Student: A tyrosine on a helix of the target, bacterial 6-carboxy-5,6,7,8-tetrahydropterin synthase, sits among side chains from two helices and a loop of this 67-residue minibinder.

The target is: MSDFISTKHFIGFPCTHRQWKADSHCKYVHGYSRSFYFEFKSTELTKEGWVVDFGGLKEIKKWLDYMFDHTFLASSDDPFLETFKQLDKDGVIQLRVLPNAGMEGTAQYVYDEVNPMIKKLTHNRAWISRLEVRENEKNSAILIPKD

The starting binder is: MNLDDLTEEEIAELVRERGREARRHGLPAEMAPRPLAYKMGPLSPRVQAIADRVGAELQAQADAENQ

Structure prediction before any mutation:
């Protein structure tokens, strides 16, 4: 029995964030064009021979656009969260609140939202086996689920 | 803003408004409860229960429209 992996790279998500706990320049709001590299695993292929039908990934692309296209990511425990909510209300930012707005927290958040979508799309035949969230050419965080 | 200071109907309307906004950005209407938390952060149990109820209503509407 073979494990099959297919990959999908979603690129071009300009968003901003800050790491408010950082004792560095990362505590300031800054931005990157982020990317998301998914590995989808299955032990069975479709009759067409695919792990997943890439045309069926449009829902994931729409969700990534909503969350990460021209948005500001704030950690839910950020002491300035109420200020950011006011800026969002005023139309200055598009706020998105994550438990941890850093790369590792973003990877966990994306996995938690997207893996159920993949399972639903494939009737539990396929799942995310690895996710890389990249903030620039130099830096990324990789989530490898335990299961 | 403290969402727990709002009435149940005021919270429900916020959930619907966030769902409509998400739909304009291409998300399905059945995701209506999620966008409120995306904007406000973690919801209290009371607010979450209201959001779940409204989301179930919007999901049922979306399912009927797609039949």
């Amino acid at each position: 029995m073979s494990d099959f992996i297919s990959t999908k790279h979603f690129i071009g998500f300009p968003c901003t964030h800050r790491q408010w706990k950082a004792d560095s320049h990362c505590k300031y709001v800054h931005g990157y064009s982020r990317s998301f590299y998914f590995e989808f695993k299955s032990t069975e292929l479709t009759k067409e021979g695919w792990v997943v039908d890439f045309g069926g990934l449009k829902e994931i692309k729409k969700w990534l656009d909503y969350m990460f296209d021209h948005t500001f990511l704030a950690s839910s425990d950020d002491p300035f969260l109420e200020t950011f909510k006011q800026l969002d209300k005023d139309g200055v930012i598009q706020l998105r609140v994550l438990p941890n707005a850093g790369m590792e927290g973003t990877a966990q958040y994306v996995y938690d939202e997207v893996n159920p979508m993949i399972k639903k799309l494939t009737h539990n035949r396929a799942w995310i086996s690895r996710l890389e969230v990249r903030e620039n050419e130099k830096n990324s965080a990789i989530l490898i689920p335990k299961d | 803003m403290n969402l727990d200071d709002l009435t149940e109907e005021e919270i429900a309307e916020l959930v619907r408004e966030r769902g409509r906004e998400a739909r304009r950005h291409g998300l399905p209407a059945e995701m209506a409860p999620r966008p409120l938390a995306y904007k406000m952060g973690p919801l209290s149990p009371r607010v979450q229960a209201i959001a779940d109820r409204v989301g179930a209503e919007l999901q049922a509407q979306a399912d009927a429209e797609n039949q």

How do we judge swaps in the binder?

Tutor: That residue is the target's Tyr66. Each design is compared with the parent sequence, the best one so far. All structures and binding outcomes are computational estimates, and none has been measured.

Student: Take A22S+L27A+Y38Q. Ala22 in helix 1 touches the target's Tyr66, and Leu27 in the loop touches Trp63 and Tyr66. Tyr38 in helix 2 lies against Tyr66, Met67 and Tyr109, hydrogen-bonds to Trp63 and Glu113, and pairs backbones with Val97.

Tutor: Predicted affinity falls sharply, and no reliable pose emerges. Losing hydrophobic surface may be responsible, but the swaps can't be separated.

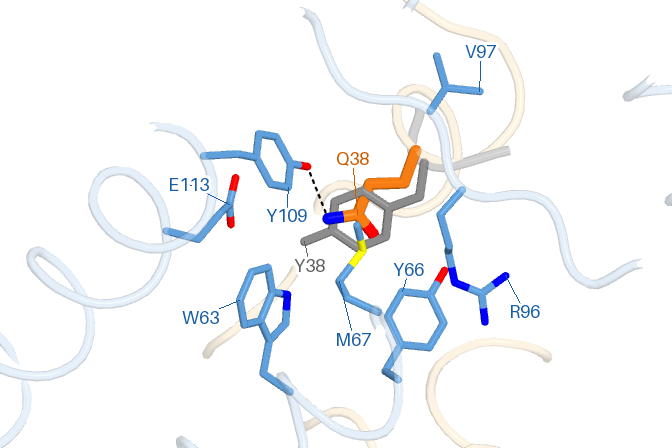
Y38Q near target Trp63, Tyr66 and Tyr109, with the old side chain gray, the new one orange and target residues blue. The close-ups each come from a single predicted structure, whose polar contacts are dashed; some don't hold up in repeat predictions, and the text doesn't count them.

Student: What about Y38R alone, replacing the ring that lies among the target's Tyr66, Met67 and Tyr109?

Tutor: It is predicted to bind far worse, again without a dependable placement. A flexible, charged chain probably suits this largely aromatic pocket poorly.

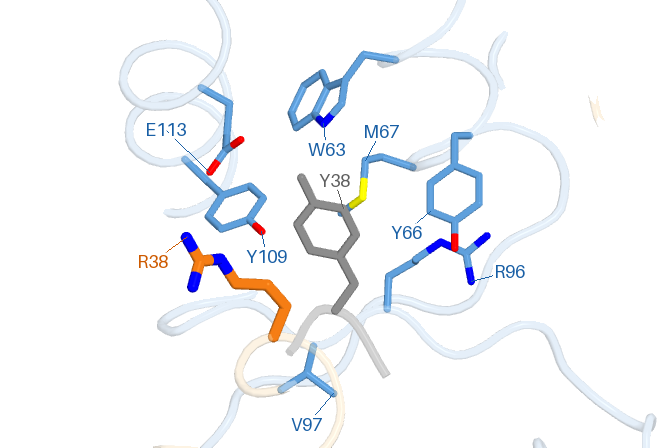
Y38R, laid onto the earlier design's pose, near target Trp63, Tyr66, Met67 and Tyr109.

Student: In helix 2, Pro35 only grazes the target's Tyr66. What does P35L do?

Tutor: Computed binding goes up greatly, and this becomes the parent sequence. Leu35 rests against Tyr66, while the binder's Tyr38 trades its hydrogen bond to Glu113 for one to Tyr109. Leucine likely covers the ring better, and may also suit the helix.

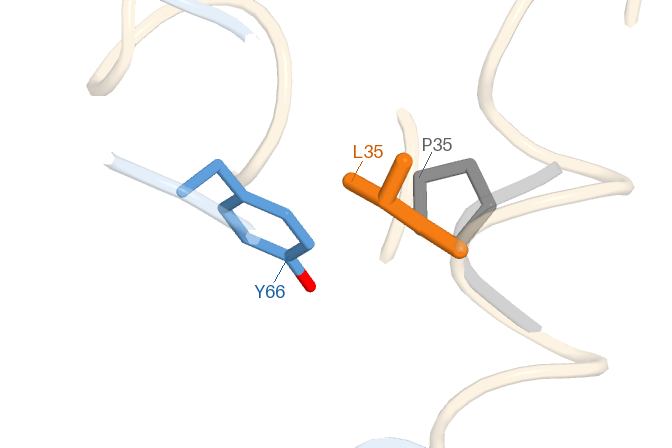
P35L beside target Tyr66.

Student: Consider L27M+L35T+Y38Q. Leu27 touches the target's Lys62, Trp63 and Tyr66, Leu35 touches Tyr66, and Tyr38 touches Tyr66, Met67, Arg96 and Tyr109.

Tutor: This design is predicted to bind worse. Met27 and Thr35 keep their partners. Gln38 retains hydrogen bonds to Val97 and Tyr109 but packs only against Met67, and the binder's Glu21 leaves Tyr66. Thinner packing is a plausible cause, though no single swap can be blamed.

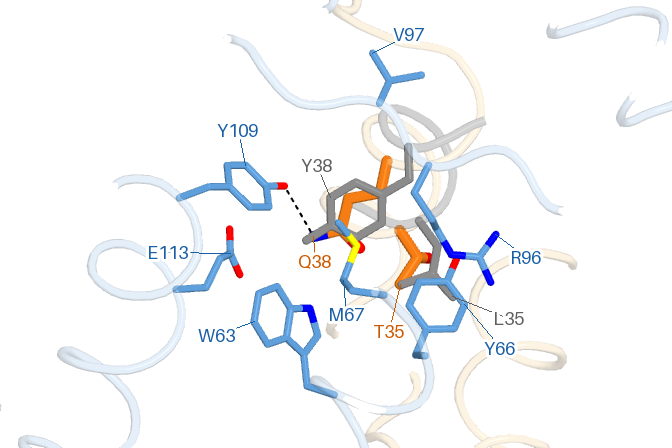
Y38Q and L35T near target Trp63, Tyr66, Met67 and Tyr109.

Student: And Y38H, where the tyrosine reaches the target's Tyr66 and hydrogen-bonds to Tyr109?

Tutor: Predicted affinity falls. His38 keeps the Tyr109 bond and adds one to Val97's backbone, but no longer packs against Tyr66, which also loses its hydrogen bond from the binder's Glu21. In this parent sequence, the weaker hold on Tyr66 may be the cost.

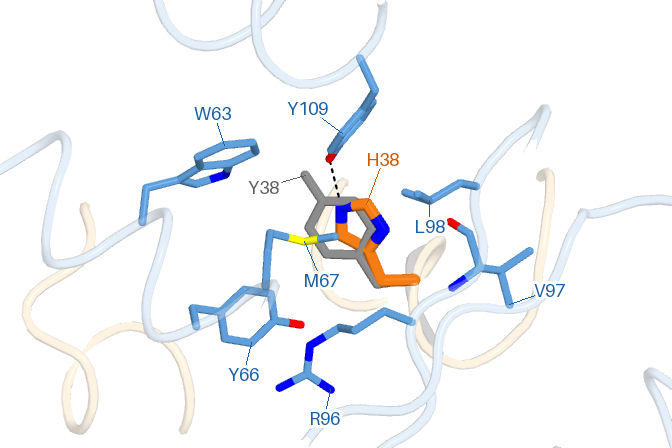
Y38H among target Tyr66, Met67, Arg96, Val97 and Tyr109.

Student: Y38F removes only the hydroxyl from that tyrosine, with its bond to the target's Tyr109. What happens?

Tutor: Computed binding goes down. Phe38 keeps the packing and adds Trp63, but the Tyr109 bond is gone. The pocket seems to favor a ring with a polar group.

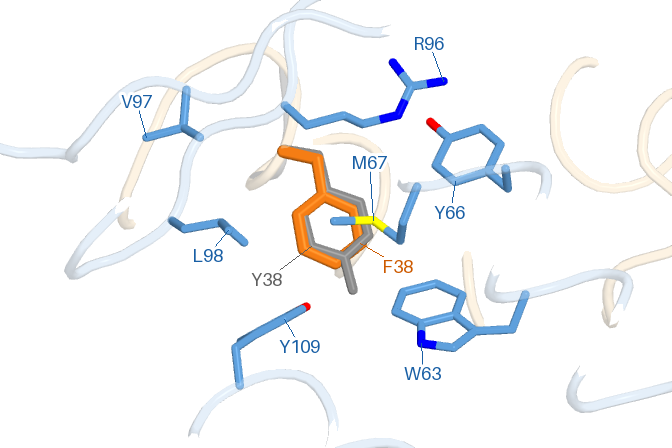
Y38F among target Trp63, Tyr66, Met67 and Tyr109.

Student: How does L35Q fare, given that Leu35 rests on the target's Tyr66?

Tutor: Predicted affinity falls steeply, leaving the pose uncertain. A polar amide is presumably a poor substitute for leucine against that ring.

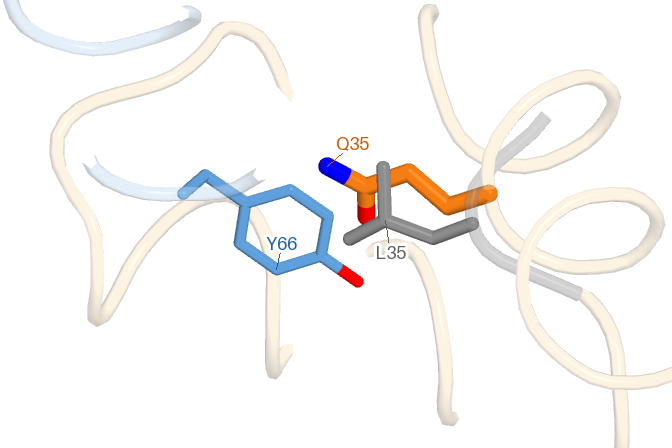
L35Q beside target Tyr66.

Student: Now H25Y+A37R+M40E. His25 in helix 1 touches the target's Tyr66. In helix 2, Ala37 brushes Val97, and Met40's backbone hydrogen-bonds to Lys85.

Tutor: The design is predicted to bind better, so all three swaps enter the parent sequence. Tyr25 stays on Tyr66 and hydrogen-bonds to Gln94. Arg37 bonds to Tyr109 and forms a salt bridge with Glu113, while Glu40 keeps the backbone bond and adds a salt bridge with Lys85. The binder's Tyr38 loses its Tyr109 bond. Matching charges probably helps, but this design can't apportion credit.

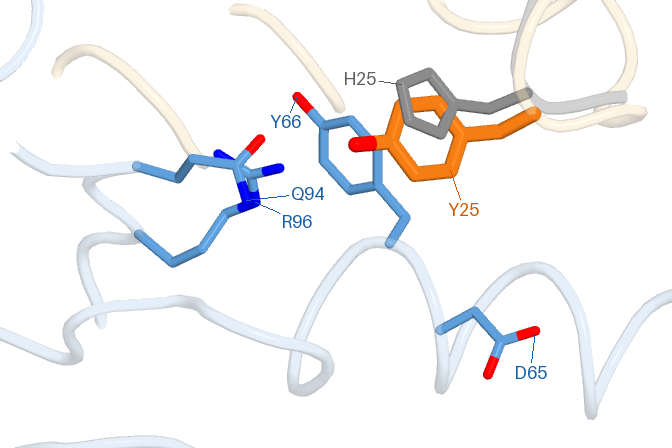
H25Y near target Asp65, Tyr66, Gln94 and Arg96.

Student: Arg34 in helix 2 holds the target's Glu113 through a salt bridge and a hydrogen bond to its backbone. What about R34I?

Tutor: Computed binding drops a long way. Ile34 hardly reaches Glu113, and the binder's Arg37 loses its salt bridge too. Arg34's length and charge appear to secure this side of the interface.

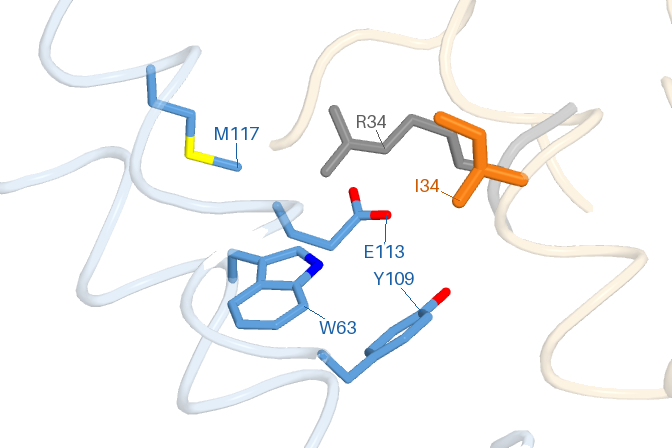
R34I near target Trp63, Tyr109, Glu113 and Met117.

Student: What of A49E, in helix 3, where the alanine has no lasting contact with the target?

Tutor: Predicted affinity is about the same, and the parent sequence stays. Glu49 finds no partner either, which likely explains it.

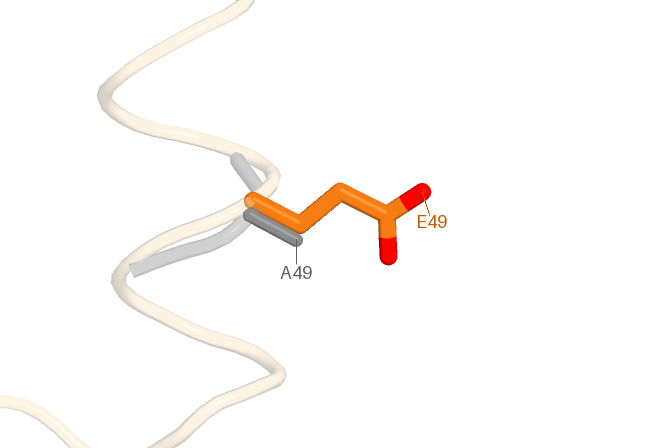
A49E, with no target residue close enough to draw.

Student: Take E21L+M31Y+L35Y. Glu21 in helix 1 packs against and hydrogen-bonds to the target's Tyr66, Met31 in helix 2 skims Glu59 and Trp63, and Leu35 lies on Tyr66.

Tutor: Together they are predicted to bind much worse. Leu21 has no stable contact, Tyr31 just brushes Glu59 and Lys120, and Tyr35 scarcely meets Tyr66. The larger rings add no real packing, and the loosened grip on Tyr66 may explain the loss.

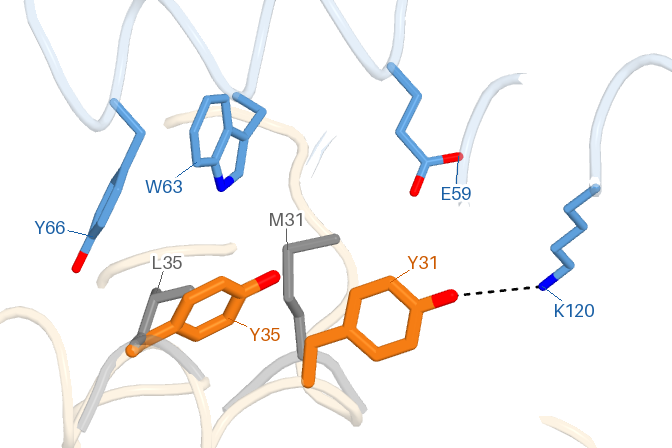
M31Y and L35Y near target Glu59, Trp63, Tyr66 and Lys120.

Student: E21K reverses the charge of the residue hydrogen-bonded to the target's Tyr66. With what result?

Tutor: Computed binding goes down. Lys21 makes only glancing contact with Tyr66. Unlike glutamate, it cannot accept a hydrogen bond from the hydroxyl, which probably matters.

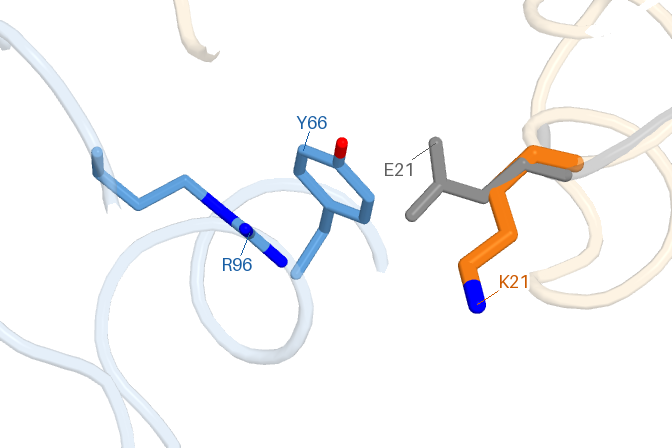
E21K near target Tyr66 and Arg96.

Student: And M1L, at the binder's tip, where Met1 lightly touches the target's Glu82 and Lys89?

Tutor: Computed binding is essentially unchanged, so the swap isn't kept. Leu1 only grazes Glu82, and this side chain seems to contribute little.

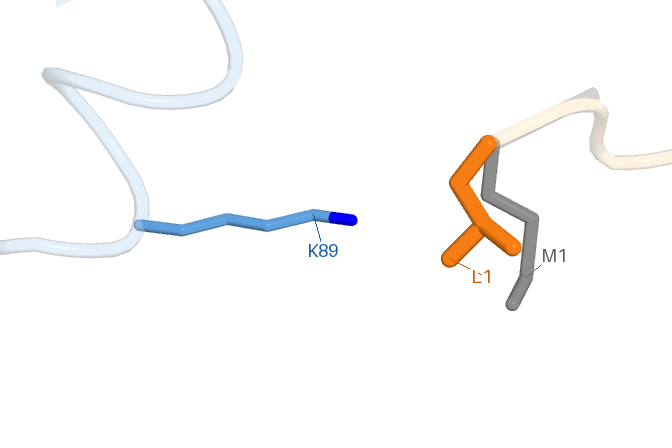
M1L near target Lys89.

Student: What about E21F, putting a ring where glutamate both touches and bonds to the target's Tyr66?

Tutor: It is predicted to bind far worse. Phe21 packs against Tyr66 but cannot hydrogen-bond to it. Together with the lysine result, that suggests contact alone is not enough here.

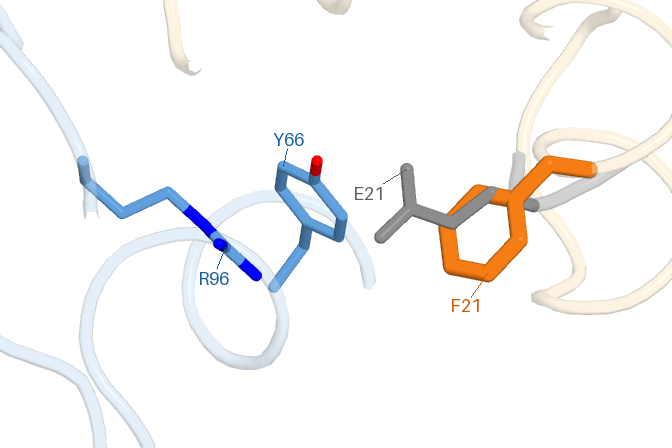
E21F near target Tyr66 and Arg96.

Student: Consider E21V+Y25L+L27I. Glu21 and Tyr25 both touch the target's Tyr66, bonding to Tyr66 and Gln94 respectively, while Leu27 spans Lys62, Trp63 and Tyr66.

Tutor: Predicted affinity falls heavily. Val21 barely reaches Tyr66, Leu25 stays on it without the Gln94 bond, and Ile27 loses steady contact. The binder's Gly26 and Glu30 pick up Lys62 and Lys120, apparently too little to offset the combined losses.

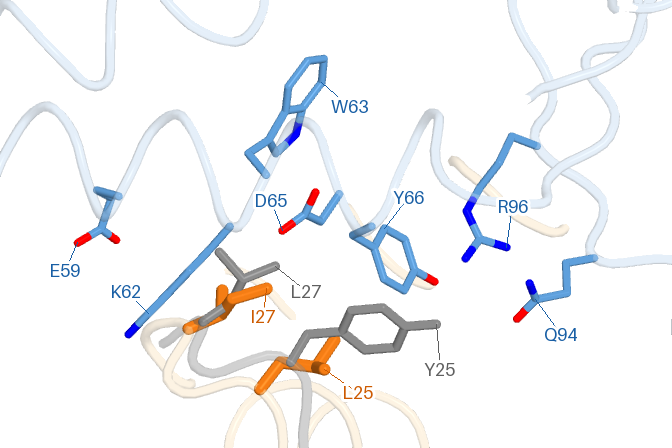
Y25L and L27I near target Lys62, Trp63, Tyr66 and Gln94.

Student: R37A restores the alanine, in place of an arginine bonded to the target's Tyr109 and Glu113. How does that compare?

Tutor: Computed binding goes down. Ala37 merely brushes Val97, and the binder's Arg34 loses its bond to Glu113's backbone. This isolates Arg37 as a contributor, probably through its polar contacts.

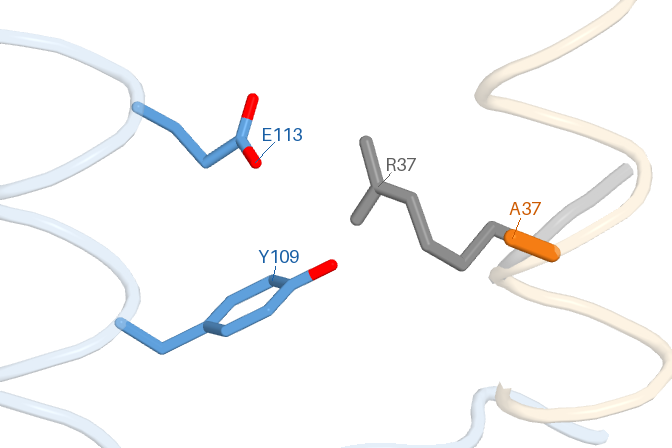
R37A near target Tyr109 and Glu113.

Student: Lys39 in helix 2 forms a salt bridge with the target's Asp88 but sits near the like-charged Arg96. What does K39Y do?

Tutor: That design is predicted to bind worse. Tyr39 packs against Lys85, Asp88 and Leu95 and hydrogen-bonds to Lys85's backbone. The salt bridge seems worth more than those contacts and any relief from repulsion.

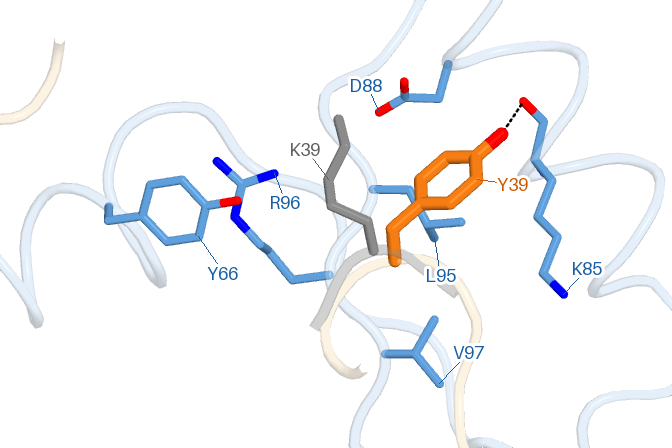
K39Y near target Lys85, Asp88, Leu95 and Arg96.

Student: What about Y38H in the present parent sequence? Tyr38 now hydrogen-bonds to the target's Trp63 and Glu113, and packs against both, plus Tyr66, Met67 and Tyr109.

Tutor: Predicted affinity rises, and the swap is kept. His38 preserves that packing and the Val97 backbone pairing, and hydrogen-bonds to Trp63 and Tyr109. The binder's Tyr25 gains contact with Asp65, while its Pro42 leaves Ser76. Unlike before, histidine stays against Tyr66, perhaps because H25Y+A37R+M40E changed how the helix sits. The same swap can go either way depending on its neighbors.

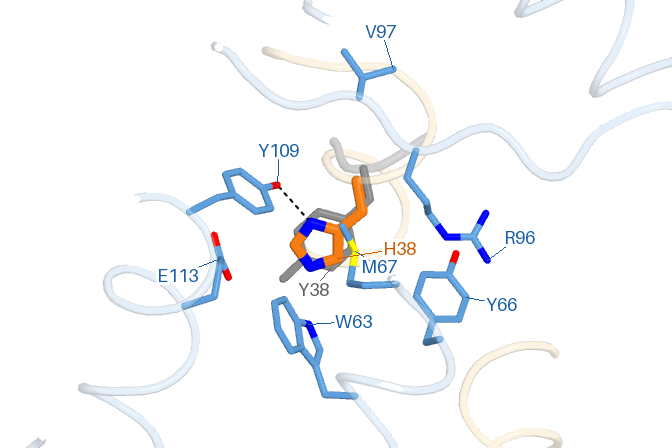
Y38H among target Trp63, Tyr66, Met67, Tyr109 and Glu113.

Student: Which design is best overall?

Tutor: That last one, carrying H25Y+P35L+A37R+Y38H+M40E. It has a confidently modelled interface and is predicted to bind far better than the start.

Its sequence is: MNLDDLTEEEIAELVRERGREARRYGLPAEMAPRLLRHKEGPLSPRVQAIADRVGAELQAQADAENQ

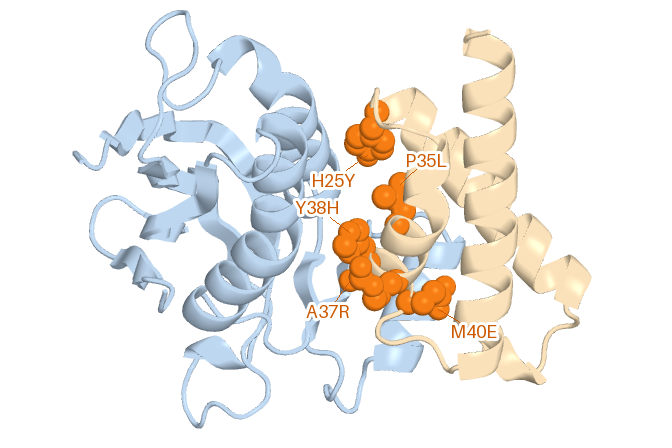
The final complex, with the target pale blue, the binder pale orange and side chains that differ from the start as orange spheres.

Student: So what does this target want from a binder?

Tutor: The predictions favor surrounding the target's Tyr66, with leucine at binder position 35 and a hydrogen-bonding glutamate at 21. The binder's Tyr25 and Leu27 extend the packing to the target's Asp65, Lys62 and Trp63, though neither was changed alone. Position 38 favors a ring that can hydrogen-bond within the pocket of Trp63, Tyr66, Met67 and Tyr109: histidine in the final setting, tyrosine in an earlier one.

Around that core, they favor complementary charges: the binder's Arg34 and Arg37 toward the target's Glu113, and Lys39 toward Asp88. The binder's Glu40 pairs with Lys85, although its own contribution is unknown.

They argue against arginine or phenylalanine at 38, proline or glutamine at 35, lysine or phenylalanine at 21, and trading the salt bridges at 34, 37 or 39 for uncharged side chains.